The target was the YCII-related domain-containing protein from Rhodobacterales.

Target sequence: MIEKSIEIYYDVSTILHAPGGDLLAALEFRNDALEVIDAALEDAGAGEWEGAEIGTDPLTGAPEVNFGFAVDDFDLAEAIVRAAVADTPYVGIREIRRSEQGAPHYA

Starting nanobody (both chains are numbered sequentially): EVQLVESGGGLVEAGGSLRLSCVASGLTFSLSVMAWFRQVPGQEREFVSHIDIRTGTTYYADSVKGRFTISRDNAKNAMYLQMNELKPDDTAVYYCAAVEDLFSSSRRSSSGFFWGQGTQVTVSS

The two are predicted to dock like this:
Amino acid sequence: MIEKSIEIYYDVSTILHAPGGDLLAALEFRNDALEVIDAALEDAGAGEWEGAEIGTDPLTGAPEVNFGFAVDDFDLAEAIVRAAVADTPYVGIREIRRSEQGAPHYA
Amino acid sequence: EVQLVESGGGLVEAGGSLRLSCVASGLTFSLSVMAWFRQVPGQEREFVSHIDIRTGTTYYADSVKGRFTISRDNAKNAMYLQMNELKPDDTAVYYCAAVEDLFSSSRRSSSGFFWGQGTQVTVSS
Repeated sequence: MIEKSIEIYYDVSTILHAPGGDLLAALEFRNDALEVIDAALEDAGAGEWEGAEIGTDPLTGAPEVNFGFAVDDFDLAEAIVRAAVADTPYVGIREIRRSEQGAPHYA
Repeated sequence: EVQLVESGGGLVEAGGSLRLSCVASGLTFSLSVMAWFRQVPGQEREFVSHIDIRTGTTYYADSVKGRFTISRDNAKNAMYLQMNELKPDDTAVYYCAAVEDLFSSSRRSSSGFFWGQGTQVTVSS
């Protein structure tokens, strides 16, 4: 039963002020941000990690990162995520996407 | 484990061209981005270019724009760097790098980032 998921996106080139050449920094950011968010969702029993990617902006080619969680309640999960990152370097979420079809691109 | 093997380096006169290749093997999951970096001994590695393996979107360091072209061949798990109008300042060891996606189905501790062994490019004046 594929159910609800959220996908969390960051424009790491904007956050790191290091466009294009900072793929290693983007990877470190992704992995560190994921660890913070995963811990918060796991502690609350509000989400289960599905996967993580590095992609690129289709116009500029600059790195972007994303990762996703299976959730039961979109609003609760998003609130937990935003609270978890509020006082951290990972506060700059570009977008949280909701899906009721799951997140097959992580599989 | 993912392994990256570069080839195509060598000695070339200024103004000349070289084509570098990087072939990936040992893939557990798909690659998302592949990149070229270069390093002069005693200096930090410098970003050259990357390509999104899924979309083909490219990005270049300012120092190589218009002279270098990155491309991919997903059927061969390969990435290429066509280097034209080479300058002595392009002399370096060129490293292939790749990012692999992460999935919850295995509790991997890997960062998902891999380096090749490097290939020497020497541009004589």

All structures and binding outcomes here were computed, and none was measured in an experiment.

The first design carried T57K in CDR2, and the model suggested that it left affinity lower than before. The nanobody's Thr57 had packed against Pro58 in a target loop. Lysine reached further along that loop, hydrogen bonding to the Leu59 backbone and touching Gly61, but gave up the proline. A flexible chain was probably a poor trade for a compact fit, and the starting design remained the incumbent.

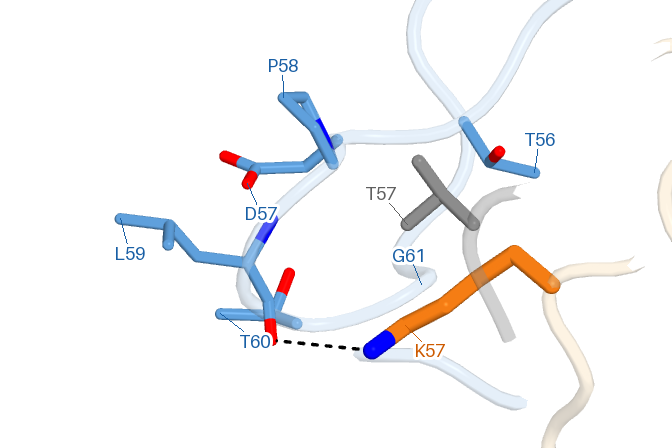
T57K beside target residues Thr56 to Gly61, with the old side chain in gray, the new one in orange and the target in blue. The close-ups each come from a single predicted structure, whose polar contacts are dashed; the text follows the consensus of the predictions, so the two can differ.

What D52S did to predicted binding was weaken it. Asp52 in CDR2 had packed on the target's Thr56 and hydrogen bonded to both its side chain and its backbone. With serine, the model could not place the nanobody confidently, so the new contacts were unknown. Serine may have been too short to make both bonds.

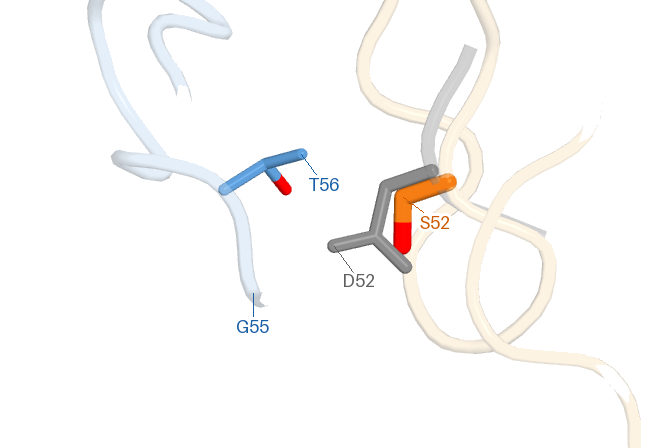
D52S with the target's Gly55 and Thr56.

When F103Y was introduced into CDR3, predicted binding improved. Phe103 had rested against the target's Tyr106 and Ala107. Tyrosine kept Tyr106 and traded Ala107 for packing and a hydrogen bond with Glu53, whose carboxylate is a natural partner for the added hydroxyl. Nearby, the nanobody's Glu100 gained a backbone hydrogen bond to Arg30 and its Asp101 bonded to the Ile54 backbone, while its Arg54 lost a bond to that backbone and its Leu102 stopped packing on Ala52. This design became the incumbent.

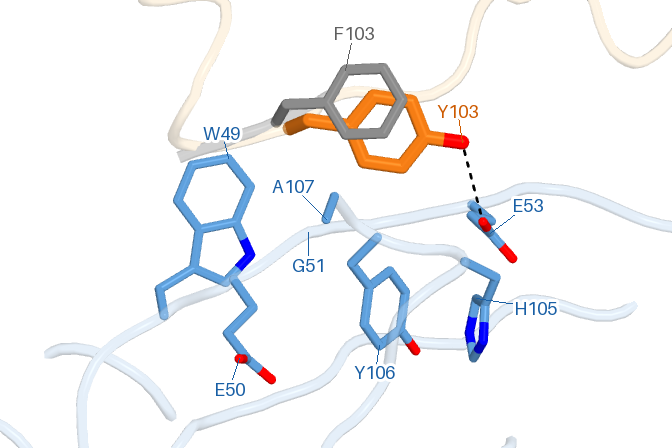
F103Y with target residues including Glu53, Tyr106 and Ala107.

The R54G design, built from that incumbent, was predicted to be a much weaker binder. Arg54 in CDR2 had only grazed the target's Ile54, and glycine made no lasting contact, so the direct contacts did not explain so large a drop. However, the nanobody's Tyr103 lost its hold on Glu53, and the Glu100 bond to Arg30 disappeared. Glycine may have loosened the loop, or the positive charge may have mattered near an acidic target.

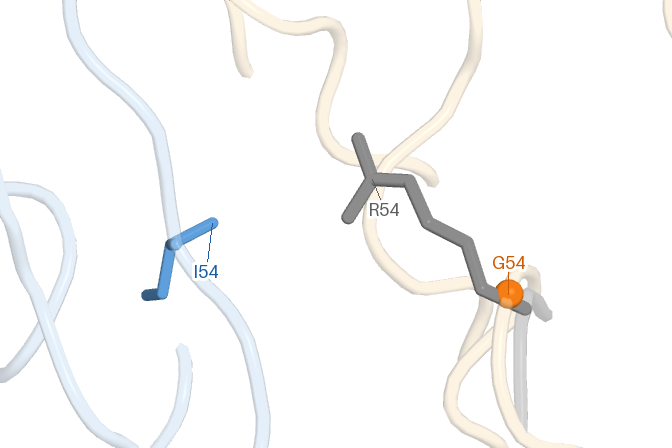
R54G with the target's Ile54.

The model suggested that T57A lowered affinity. Alanine lost the packing on the target's Pro58 and only brushed Thr56. Both a longer and a shorter residue had now given up that proline, which pointed to threonine's small, branched shape as the useful feature.

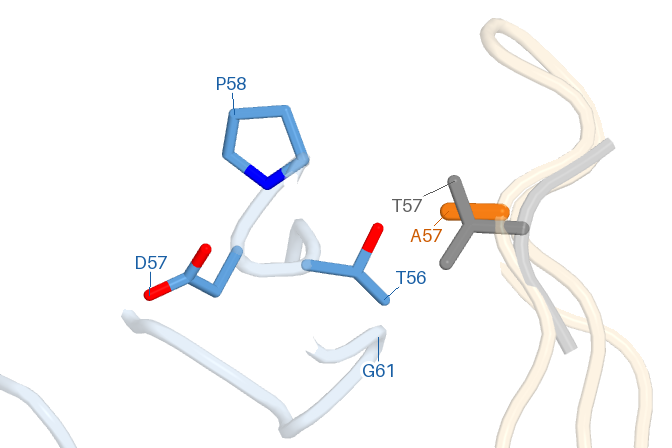
T57A with the target's Thr56, Asp57, Pro58 and Gly61.

The computed effect of Y59S in CDR2 was to weaken binding sharply. Tyr59 had lain across the target's Pro19, Gly20, Gly21 and Gly61 and hydrogen bonded to the Gly20 backbone. Glycines leave the main chain exposed, offering a good surface for a flat ring. Serine managed only a faint touch on Pro19. The nanobody's His50 also lost its bond to Gly61, Thr57 slid from Pro58 to Thr56, and Glu100 let go of Arg30.

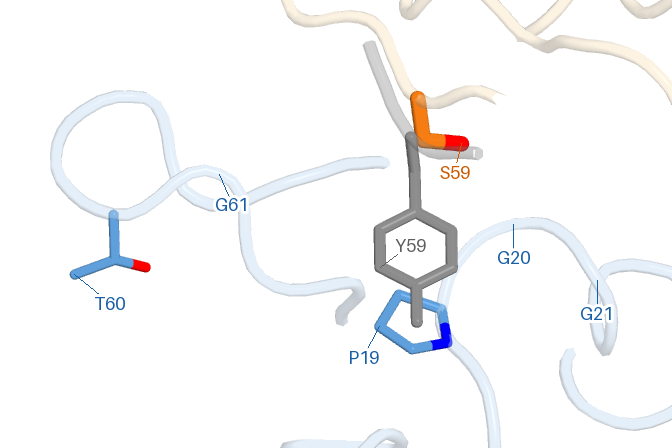
Y59S with the target's Pro19, Gly20, Gly21, Thr60 and Gly61.

With L102V in CDR3, modelled binding was weakened. Leu102 had packed on the target's Arg30 and Trp49 while pairing backbone to backbone with Ala52, much as neighbouring β-strands do. Valine kept only a marginal contact with Ala52, presumably because it was too short to fill the space. Elsewhere, the nanobody lost the contacts of Thr57 with Pro58, Val99 with Leu23 and Glu100 with Arg30.

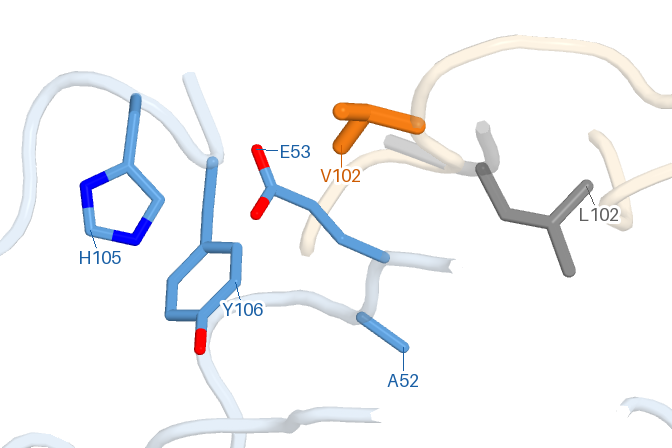
L102V near the target's Ala52, Glu53, His105 and Tyr106, with the old binder laid onto the new pose.

The Y59D design came out as a far weaker binder in the prediction. Aspartate hardly reached the target's Gly20, leaving the surface under the tyrosine ring mostly bare. CDR3 gained contacts with Ala52 and Arg30, but its Glu100, Asp101 and Tyr103 each lost a hydrogen bond. Since neutral serine had also fared badly, the missing ring seemed a likelier cause than the added charge.

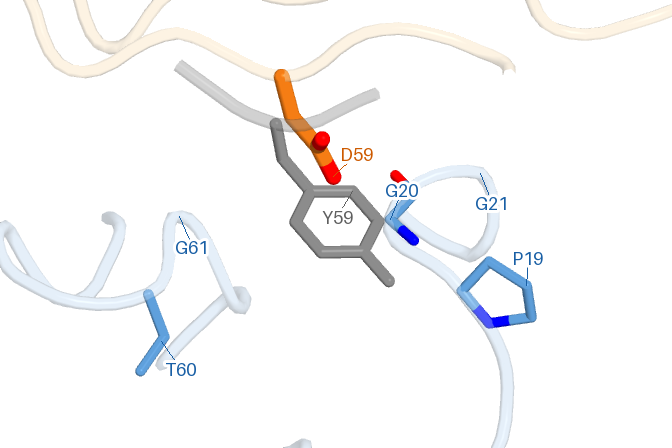
Y59D with the target's Pro19, Gly20, Gly21, Thr60 and Gly61.

According to the model, S111E in CDR3 left affinity about where it was. Ser111 had used its backbone to hydrogen bond to the target's Asn31, whereas glutamate made no consistent contact. Meanwhile, the nanobody's Arg54 regained its bond to the Ile54 backbone. Either these changes offset each other or position 111 contributed little, and the incumbent stayed.

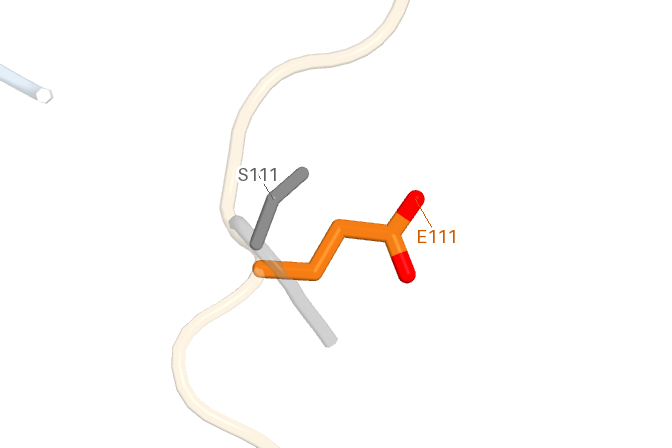
S111E, with no target residue close enough to be drawn.

What S105P did to predicted binding was reduce it. This CDR3 position was peripheral either way, with serine skimming the target's Tyr106 and proline skimming Trp49. The neighbouring Ser104, however, lost a hydrogen bond to the target's Glu50 backbone. Proline's rigid ring may have bent the loop out of its preferred shape.

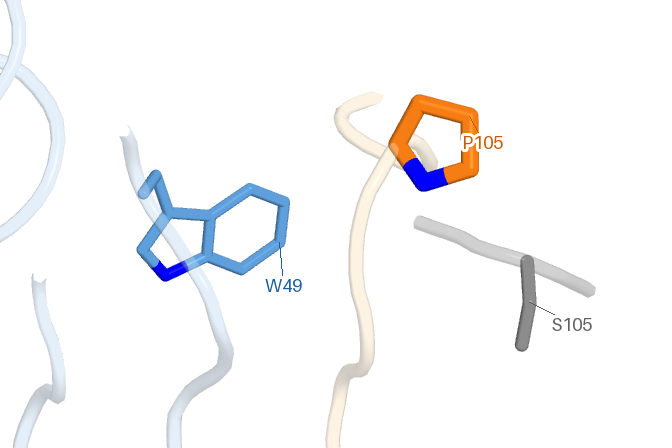
S105P near the target's Trp49, with the old binder laid onto the new pose.

When L102F went into the incumbent, computed binding fell. Phenylalanine preserved the packing on the target's Trp49 and the backbone pairing with Ala52, but no longer packed on Arg30, and the adjacent Glu100 lost its bond to that arginine. Valine had lost the same two Arg30 contacts, so the site appeared to favor leucine's shape over hydrophobic bulk in general.

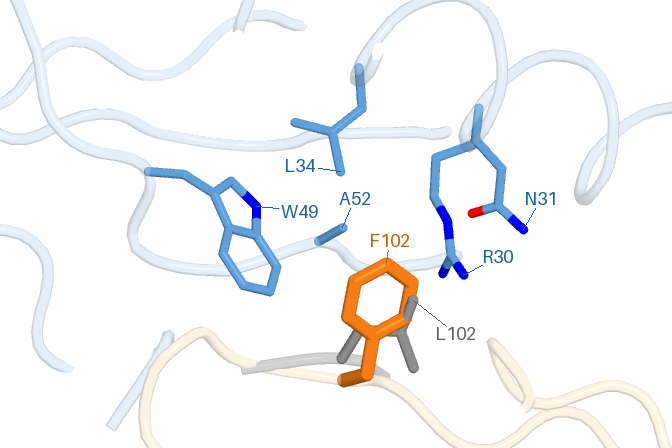
L102F with the target's Arg30, Asn31, Leu34, Trp49 and Ala52.

The L102P design was predicted to bind much more weakly than the incumbent. The model found no reliable arrangement for the complex, so any explanation was tentative. Proline lacks both leucine's reach and a backbone NH, and it could plausibly have disrupted the packing and the pairing with the target's Ala52 together.

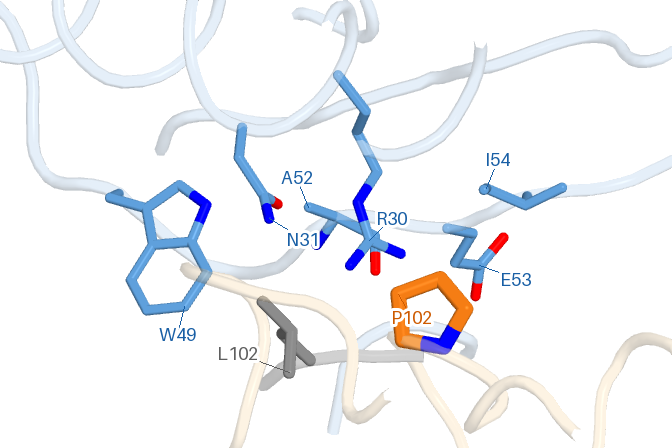
L102P laid onto the earlier design's pose, near target residues including Arg30, Trp49 and Ala52.

The model suggested that H50R in CDR2 left affinity far lower than before. His50 had hydrogen bonded to the target's Gly61 backbone, and arginine bonded to the Gly20 backbone instead. Although the nanobody's Arg54 picked up a bond to Ile54, its Tyr59 lost packing on Gly21, Asp101 lost its bond to Ile54, and Tyr103 no longer packed on Glu53. The longer, charged side chain probably disturbed how both loops sat.

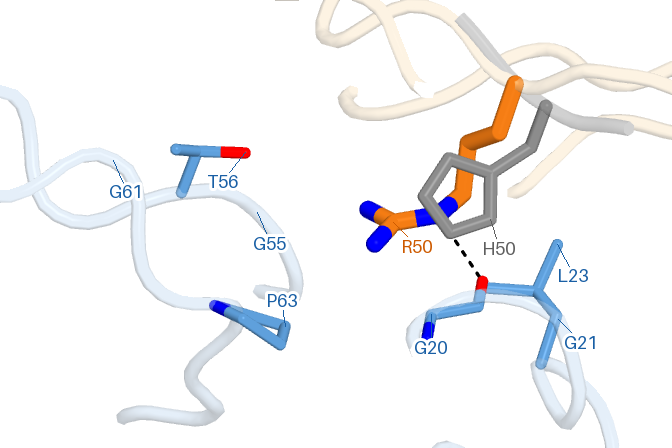
H50R with target residues including Gly20, Gly21, Gly61 and Pro63.

The predicted effect of V33I in CDR1 was to strengthen binding greatly. Val33 had packed only on Leu23 in a target helix. Isoleucine kept that contact and also reached Ile54, Gly55 and Thr56 on a target strand. One extra carbon apparently filled a gap between helix and strand while preserving valine's branched shape. This design, carrying V33I+F103Y, became the incumbent.

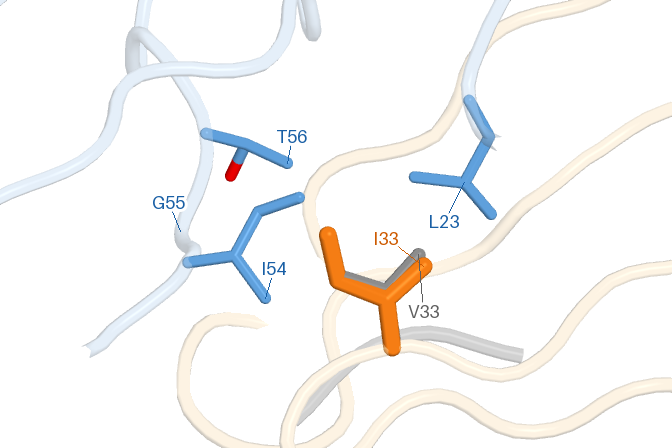
V33I with the target's Leu23, Ile54, Gly55 and Thr56.

When D101R was introduced into CDR3, predicted binding weakened. Asp101 had packed on the target's Glu53, despite their like charges, and hydrogen bonded to the Ile54 backbone. Arginine formed a salt bridge with Glu53, packed on Tyr106 and bonded to the His105 backbone, but gave up Ile54. The nanobody also lost the contacts of Ser32 with Ile54, Ile33 with Gly55 and Asp52 with the Thr56 backbone. The grip along that strand seemed to be worth more than the salt bridge.

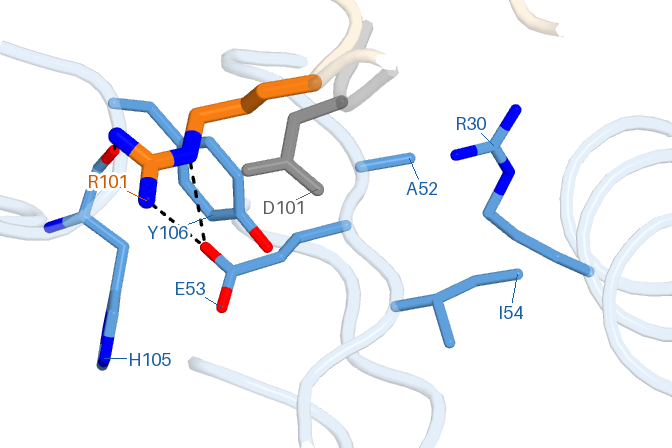
D101R with target residues including Glu53, Ile54, His105 and Tyr106.

The D101N+S104N+F113I design, with all three mutations in CDR3, was a stronger binder than the incumbent in the model. Asn101 kept aspartate's contacts with the target's Glu53 and Ile54 without the charge repulsion. Asn104 retained serine's packing on Trp49 and Glu50, its bond to the Trp49 backbone and its backbone pairing with Glu50, but dropped a side-chain bond to the Glu50 backbone. Ile113 held Leu27 and lost phenylalanine's contact with Leu24. Elsewhere, the nanobody's Arg54 formed a salt bridge with Glu53, and Val99 reached Leu27. Relief of the repulsion was a plausible contributor, but no mutation was tested alone, so none could take the credit. All three were carried into the new incumbent.

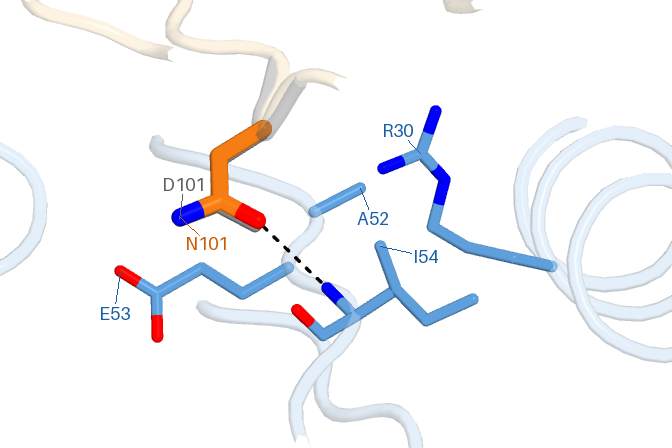
D101N with the target's Arg30, Ala52, Glu53 and Ile54.

The model suggested that N101L left affinity much lower. Leucine is close to asparagine in size and still packed on the target's Glu53, but its side chain could not hydrogen bond to the Ile54 backbone. As with arginine here, the nanobody's Ile33 lost Gly55 and Asp52 lost the Thr56 backbone. Thr57 also left Pro58, while Leu102 gained packing on Ala52. A short polar side chain at 101 therefore appeared to help hold the neighbouring loops against the strand.

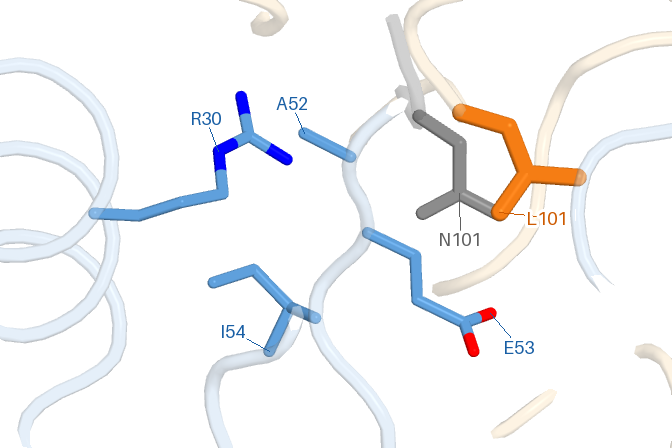
N101L with the target's Arg30, Ala52, Glu53 and Ile54.

The best design overall was V33I+D101N+F103Y+S104N+F113I, which had a confidently modelled interface and was predicted to bind far more strongly than the starting nanobody.

Its sequence: EVQLVESGGGLVEAGGSLRLSCVASGLTFSLSIMAWFRQVPGQEREFVSHIDIRTGTTYYADSVKGRFTISRDNAKNAMYLQMNELKPDDTAVYYCAAVENLYNSSRRSSSGIFWGQGTQVTVSS

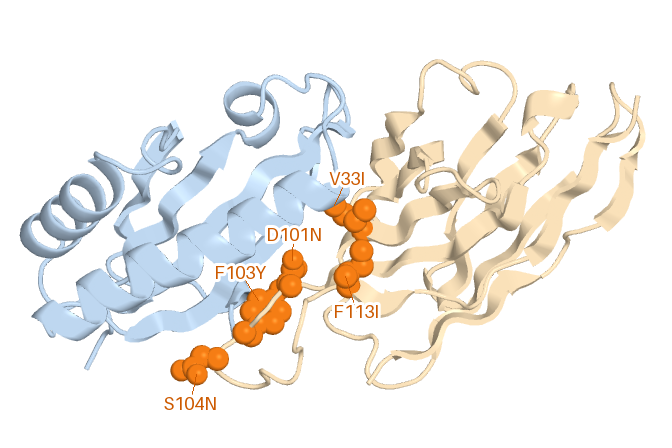
The whole final complex, with the target in pale blue, the binder in pale orange and the side chains that differ from the start as orange spheres.

Taken together, the predictions favored a binder that followed the target's strand from Trp49 to Thr56 with hydrogen bonds and fitted closely against the helix beside it. In CDR3, that meant a short polar residue at 101 to bond to the Ile54 backbone, leucine at 102 against Arg30 and Trp49, tyrosine at 103 to engage Glu53, and backbone pairing from 102 and 104. In CDR1, isoleucine at 33 bridged the target's Leu23 and the strand. In CDR2, the model preferred histidine at 50 for Gly61, aspartate at 52 for Thr56, arginine at 54 near Glu53, threonine at 57 for Pro58, and a tyrosine ring at 59 over the glycine-rich loops.

The predictions argued against proline at 102 or 105, glycine at 54, small residues at 59, and arginine at 50 or 101. New polar contacts did not pay when they displaced a close fit or a bond to the target's backbone.